Mutating a minibinder against a Sphingomonadales DUF3168 protein

The starting design is a 72-residue minibinder directed at a DUF3168 domain-containing protein from Sphingomonadales. Every structure and binding outcome described here comes from computational prediction, not experiment.

Target sequence: MLADAIFQRLSGYAGLSALVGSRIYPSRAADGAGTPYVVHSEAAPIDQVPDLDGVGDLVEVRVQVDAWAETAITARQVGDQVRAALDDFTGTVGGVAIAHVTIAGGFDDYDADVSPILYRRTTDFTVTMNV

Starting binder: MKMYEYRIISSEINDGYILLPDEDITEDELVEEILKDLKEKDGIDLSKVDYDLEIRGIKDVDEEGRLIPTPR

This is the structural model for those sequences.
């Protein structure tokens, strides 16, 4: 559910699709995917305290979005568009009512164990959604 | 061009890098460029928080930000 909403928001954001086209993948990229591309991962909502059965209409979910590219500049550009698409977003998309999205962290790194070297810009978001 | 790998330590630890021209730069100037980049790139404004910043490494890169192997 949330994963589909994240996909819909990212794929519908023109600034991002101008860079990655349709290369937006849940969990992992397709084998042989061209670059640049985006991978998004959503943690399961933590509802592990049963004494909170009366929990309100809001949950928080951590979402990680990785921008991968063959240059550091391109990875940054893609990551900038991911931020533009999601930071401070509110709205209903993919059947999910997103109350707000905030940046929870991020990092820049690279994978020198592959050829060509792949550069990653990761942004972590906290998504607050109505359930 | 140089890639300066850094770490920001505050309530959380955030790693990153910044690409700058291959010119002499003071530590204060480097910090200013990093803070400007964080504000422009990530919307992060550290002016109101306590933080520490470490430079973790300096690498050569080409004009597209690809790492240049150092033969030595």
């Amino acid at each position: 559910m949330l994963a589909d909403a994240i996909f819909q928001r990212l794929s519908g954001y023109a600034g991002l699709s101008a860079l990655v086209g349709s290369r937006i993948y849940p969990s992992r990229a397709a084998d042989g995917a061209g670059t640049p591309y985006v991978v998004h991962s959503e943690a399961a909502p933590i509802d592990q305290v049963p004494d909170l059965d009366g929990v309100g209409d809001l949950v928080e979910v951590r979402v990680q979005v990785d921008a991968w590219a063959e240059t550091a500049i391109t990875a940054r550009q893609v990551g900038d568009q991911v931020r533009a698409a999601l930071d401070d977003f509110t709205g209903t998309v993919g059947g999910v009512a997103i109350a707000h999205v905030t940046i929870a962290g991020g990092f820049d790194d690279y994978d020198a164990d592959v050829s060509p070297i792949l550069y990653r810009r990761t942004t972590d978001f906290t998504v607050t959604m109505n359930v | 061009m140089k890639m300066y790998e850094y770490r920001i330590i505050s309530s959380e630890i955030n790693d990153g890098y910044i690409l700058l021209p291959d010119e002499d730069i003071t530590e204060d100037e480097l910090v200013e460029e990093i803070l400007k980049d964080l504000k422009e790139k990530d919307g992060i404004d550290l002016s109101k928080v306590d933080y520490d910043l470490e430079i973790r490494g300096i690498k050569d890169v080409d004009e597209e930000g690809r790492l240049i192997p150092t033969p030595r």

The binder lies across a helix and neighbouring strands of the target. Its Tyr17, on strand 2, rests on the target's Ala72, Asp108 and Asp109. From helix 1, Asp37, Lys41 and Asp42 form salt bridges with the target's Arg76, Asp108 and Arg83, respectively. Binder residues Met3, Glu5, Lys59 and Leu67 gather around target Tyr110, while the loop at Glu64 meets target Thr71 and Ile73. All mutations are in the binder, and each trial is built on and compared with the current lead, the best design so far.

Trial 1. Glutamate replaces Asp15, a strand 2 residue that grazes the target's Phe107 and Asp108. If this mutation is made, the target is predicted to find the binder a looser partner. No reliable bound arrangement emerges, and the slight original contacts do not explain why.

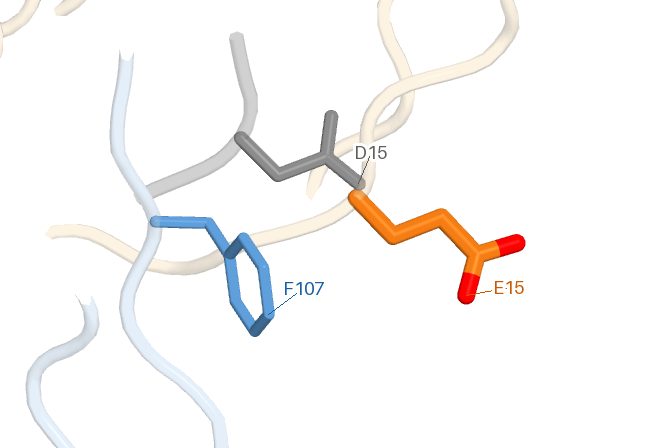
Glutamate in place of Asp15 near target Phe107, with the old side chain gray, the new one orange and target residues blue. Dashes in these pictures mark polar contacts in a single prediction; only those that persist from model to model count as bonds in the text.

Trial 2. Tryptophan replaces Tyr17, and isoleucine replaces Leu67, which lies against target Tyr110 and Tyr119. Threonine in place of Val31 and leucine in place of Arg56 alter positions outside the interface. This variant should, by prediction, bind far more tightly, and it becomes the current lead. Trp17 keeps the tyrosine's contacts, adds packing on target Arg76, and hydrogen-bonds with target Arg76, Asp108 and Asp109 through backbone atoms. Ile67 behaves much as leucine did. The larger indole plausibly fills the site better, though no mutation is tested alone.

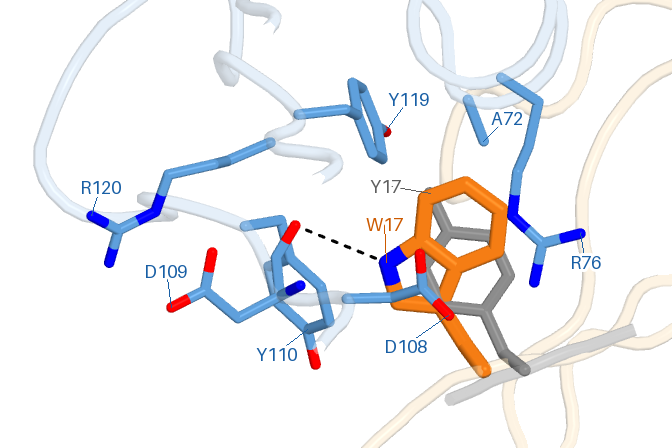
Tryptophan in place of Tyr17, among target Ala72, Arg76, Asp108, Asp109 and Tyr119.

Trial 3. Glutamine replaces Asp37, the salt-bridge partner of target Arg76. The likely effect is that predicted binding gets neither stronger nor weaker, so the lead stands. Gln37 packs against the arginine instead, suggesting that a negative charge here is dispensable.

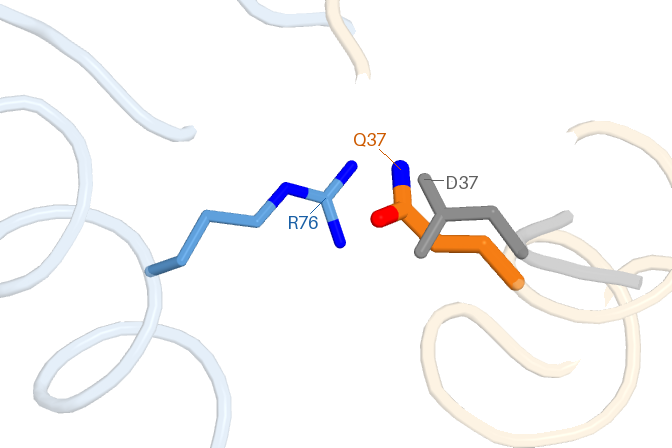
Glutamine in place of Asp37, beside target Arg76.

Trial 4. Glutamate replaces Asp15, now paired backbone to backbone with target Asp108, and tyrosine replaces Asp37, opposite target Arg76. Alanine replaces Lys41, which bridges to target Asp108 but lies near the positive Arg76 and Arg121. With these mutations, the target should find the binder a tighter partner in the model, and all three are carried forward. Tyr37 hydrogen-bonds to target Arg76, Asp108 and Arg121 and packs on the first two. Ala41 makes a backbone hydrogen bond to target Arg121, and Glu15 preserves the backbone pairing. Removing the lysine may relieve repulsion and make room for the ring, but the contributions cannot be separated.

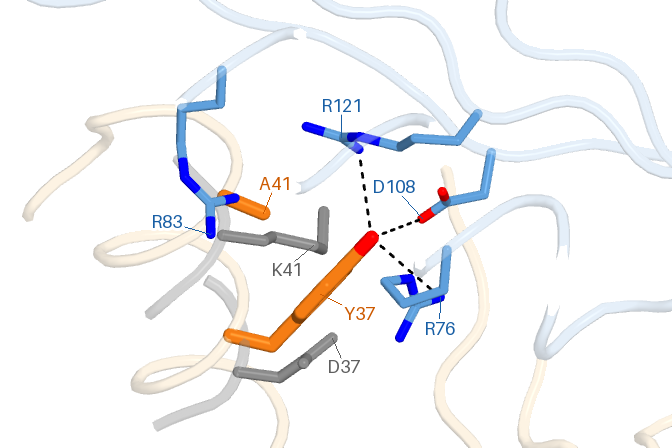
Alanine in place of Lys41 and tyrosine in place of Asp37, with target Arg76, Arg83, Asp108 and Arg121.

Trial 5. Serine replaces Met3, which lies on target Tyr110 and Tyr119, and methionine replaces Leu19, which touches target Ala72. Lysine replaces both Ala41, beside target Arg121, and Glu63, which brushes target Ile73. The variant is expected to bind far less tightly and is set aside. The model cannot place it with confidence. Lost packing at position 3 and a positive charge returned among the arginines are both plausible causes.

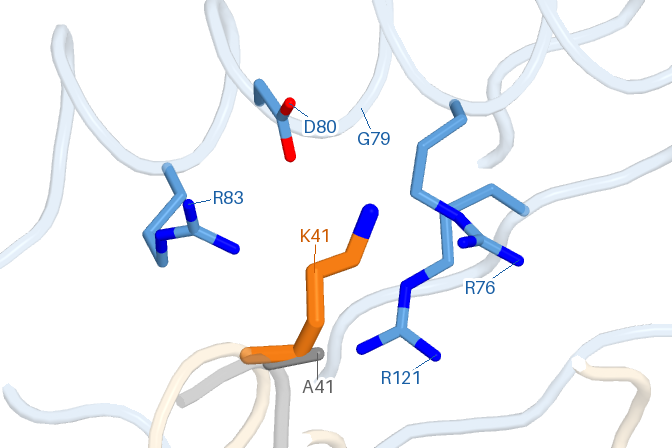
Lysine in place of Ala41, overlaid on the earlier design's pose near target Arg76, Arg83 and Arg121.

Trial 6. Tyrosine replaces Gly65, a loop residue whose backbone hydrogen-bonds to that of target Ala72. The predicted effect is much weaker binding, and the lead is retained. No dependable pose is found. So close an approach may leave no room for a ring, or the loop may need backbone angles that glycine adopts most easily.

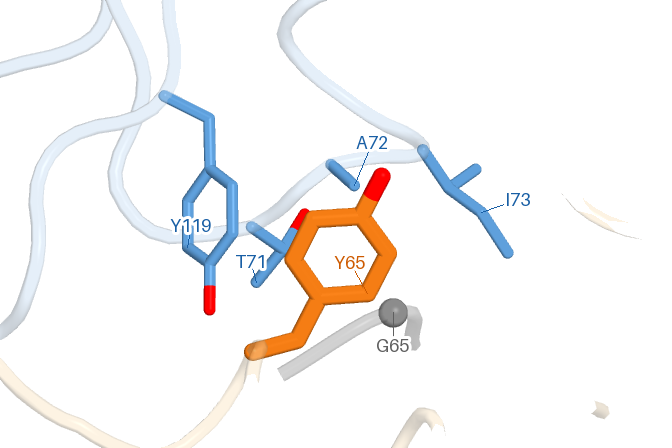
Tyrosine in place of Gly65, overlaid on the earlier design's pose beside target Thr71, Ala72 and Ile73.

Trial 7. Tyrosine replaces Trp17 and aspartate replaces Tyr37, both of which contact target Arg76 and Asp108. Glutamate replaces Ala41, beside target Arg121, and proline replaces Asp24 in a loop outside the interface. So altered, the binder is predicted to be a far looser partner and is dropped. Its position on the target is uncertain. Giving up two well-connected rings probably costs something, but the starting design docks without them, so Glu41 or Pro24 may share responsibility.

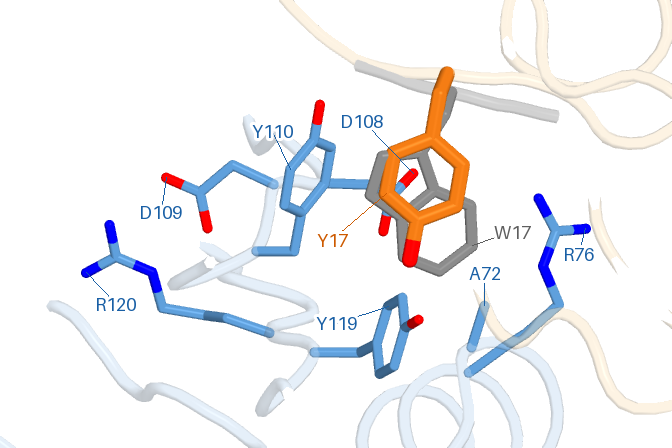
Tyrosine in place of Trp17, with target Ala72, Arg76, Asp108, Asp109 and Tyr119.

Trial 8. Methionine replaces Leu38, a helix 1 residue with no lasting target contact. The variant is predicted to bind more tightly and becomes the current lead. Met38 makes no lasting contact either, so the interface offers no explanation. It might adjust how the helix carrying Tyr37 and Asp42 packs within the binder.

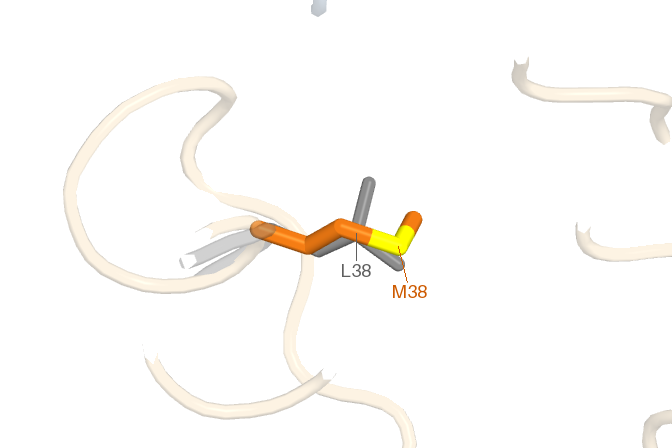
Methionine in place of Leu38, with no target residue close enough to draw.

Trial 9. Valine replaces Asp42, which now pairs its backbone with target Gly105, lies over Gly105 and Gly106, and forms a salt bridge with target Arg121. The expected effect is far weaker binding, so aspartate stays. Val42 only skims the surface, and Trp17 loses its hold on target Arg76. Losing both the charge pair and the backbone bond probably unsettles the wider interface.

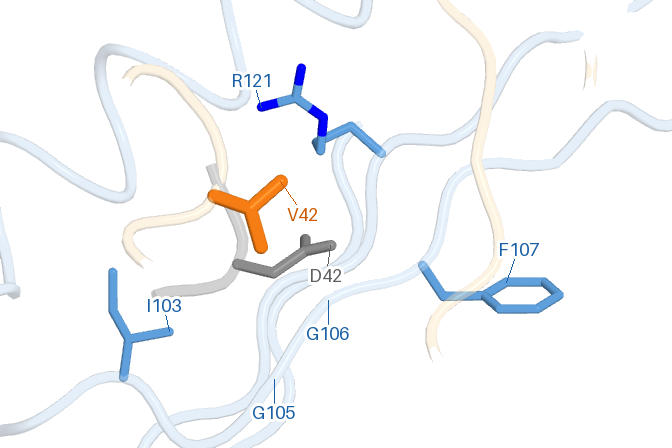
Valine in place of Asp42, near target Ile103, Gly105, Gly106 and Arg121.

Trial 10. Asparagine replaces Arg66, a loop residue resting on target Thr71. If this mutation is introduced, the modelled target finds the binder a looser partner, and the lead is kept. Asn66 makes only glancing contacts, and the binder's Glu64 loses its backbone bond to target Ile73. The long arginine side chain may help seat the loop.

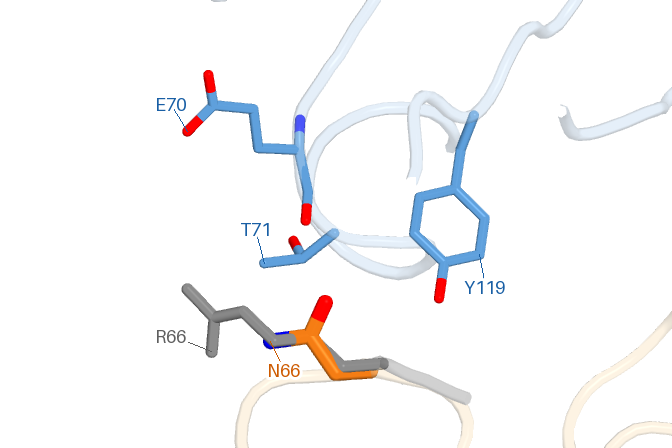
Asparagine in place of Arg66, near target Glu70, Thr71 and Tyr119.

Trial 11. Arginine replaces Glu5, which hydrogen-bonds to target Tyr110, and glutamine replaces Glu40, which has a backbone bond to target Arg83. Leucine replaces Arg66, on target Thr71, and valine replaces Ile67, on target Tyr110 and Tyr119. The variant is expected to bind far less tightly and is discarded. No convincing complex is obtained. Charge reversal at position 5 and shorter side chains in the loop could each contribute.

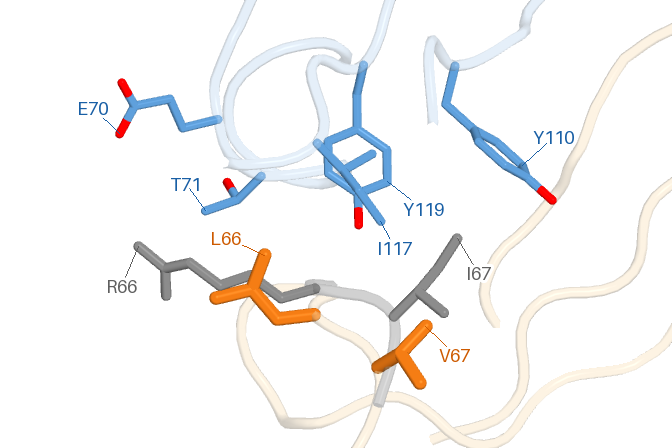
Valine in place of Ile67 and leucine in place of Arg66, overlaid on the earlier design's pose near target Thr71, Tyr110 and Tyr119.

Trial 12. Aspartate replaces Ser11, in a loop clear of the target. Predicted binding gets neither stronger nor weaker, and the lead stands. Asp11 also stays clear, which probably explains the tolerance, although Trp17 loses its packing on target Arg76.

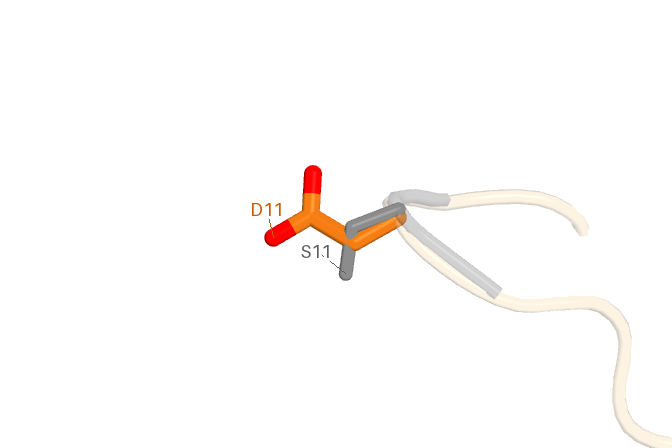
Aspartate in place of Ser11, with no target residue within drawing range.

Trial 13. Asparagine replaces Lys48, leucine replaces Ile68 and serine replaces the binder's Thr70, all loop positions without steady target contact. With these mutations, the target should find the binder an essentially unchanged partner in the model, and none is kept. The new residues remain off the interface. Leu19 and Gly65 lose contact with target Ala72 at no evident cost.

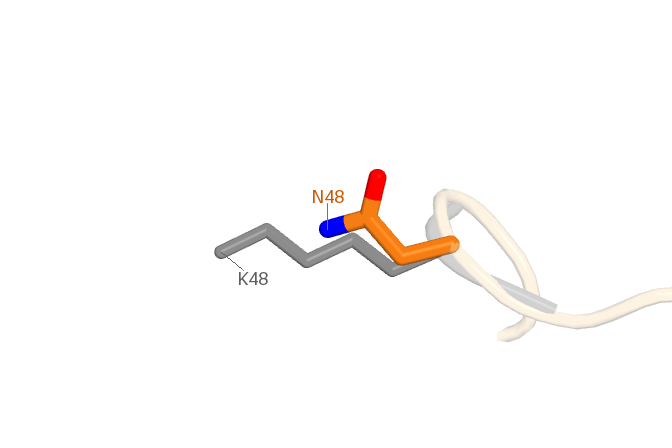
Asparagine in place of Lys48, with no target residue near enough to show.

Trial 14. Aspartate replaces Glu40, which has a backbone bond to target Arg83. Glutamine in place of Arg7 and serine in place of Thr70 alter binder positions away from the target. The variant is predicted to bind about as well as the current lead, which stays. Asp40 scarcely reaches the arginine, suggesting that this bond contributes little.

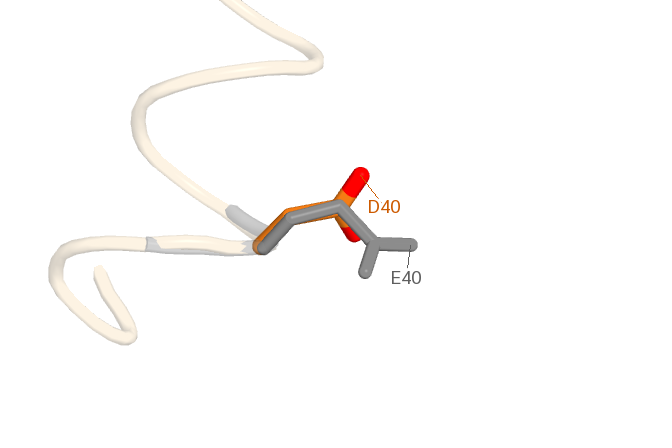
Aspartate in place of Glu40, with no target residue close enough to draw.

Trial 15. Tyrosine replaces Trp17 and aspartate replaces Tyr37, both in contact with target Arg76 and Asp108, while asparagine replaces Asp42, the partner of target Gly105 and Arg121. The computed effect is much weaker binding, and the variant is set aside. Tyr17 packs without the tryptophan's hydrogen bonds, Asp37 offers just a salt bridge to target Arg76, and Asn42 makes only faint contact. The combined erosion of this polar network probably accounts for the loss.

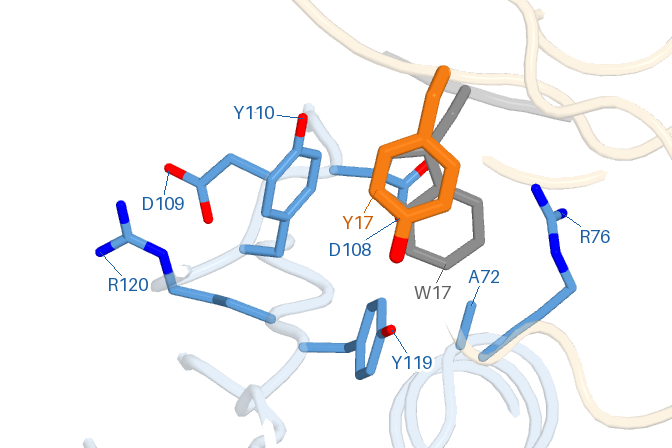
Tyrosine in place of Trp17, beside target Ala72, Arg76, Asp108 and Asp109.

Trial 16. Glutamine replaces Glu5, on target Tyr110. Phenylalanine replaces both Trp17, amid target Ala72, Arg76, Asp108 and Asp109, and Asp42, by target Gly105 and Arg121. If these mutations are made, the target is expected to find the binder a looser partner, so the lead holds. Gln5 preserves the glutamate's contacts. Phe17 loses target Arg76 and the hydrogen bond to Asp109. Phe42 keeps the backbone pairing and packs more widely, but cannot form the salt bridge. Extra packing apparently fails to repay the lost polar contacts.

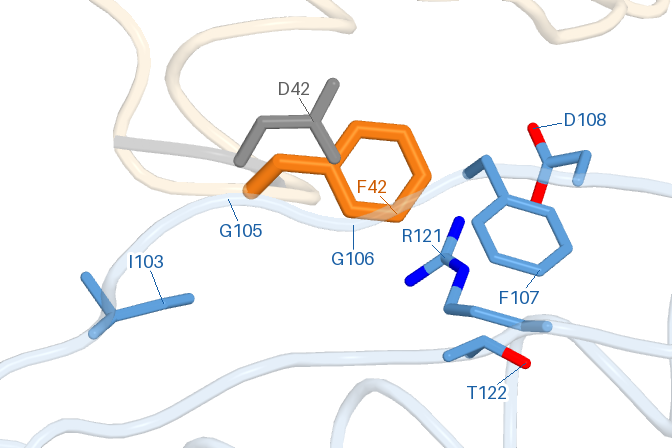
Phenylalanine in place of Asp42, with target Gly105, Gly106, Phe107, Asp108 and Arg121.

The best design overall is that of trial 8, which has a confidently modelled interface and is predicted to bind far more tightly than the start. It carries Glu15, Trp17, Thr31, Tyr37, Met38, Ala41, Leu56 and Ile67.

Final binder: MKMYEYRIISSEINEGWILLPDEDITEDELTEEILKYMKEADGIDLSKVDYDLEILGIKDVDEEGRIIPTPR

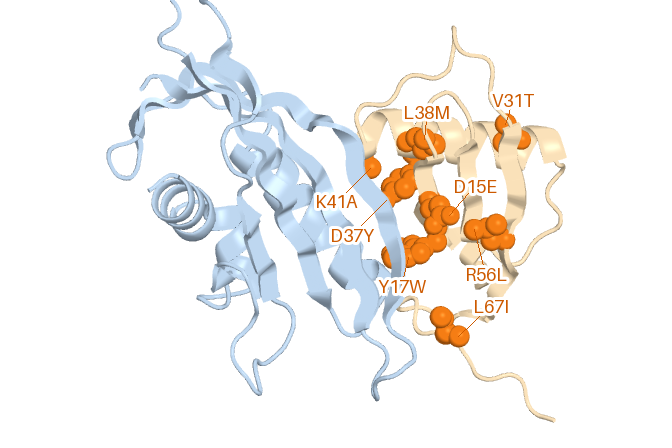
The final complex, with the target pale blue, the binder pale orange and side chains that differ from the start as orange spheres.

For this target, the predictions favor tryptophan at binder position 17 and tyrosine at 37, rings that both pack and hydrogen-bond around target Arg76 and Asp108, together with a small, neutral residue at 41. These preferences rest on combined mutations. Single mutations support aspartate at 42, facing target Arg121, glycine at 65, against target Ala72, and arginine at 66, on target Thr71. They also support methionine at 38, for reasons the contacts leave open. The favored designs keep hydrophobic side chains at 3 and 67 on target Tyr110 and Tyr119, and a hydrogen-bonding one at 5. The predictions argue against bulk at 65, valine at 42 and asparagine at 66 and, less directly, against smaller rings at 17 or a charge at 41.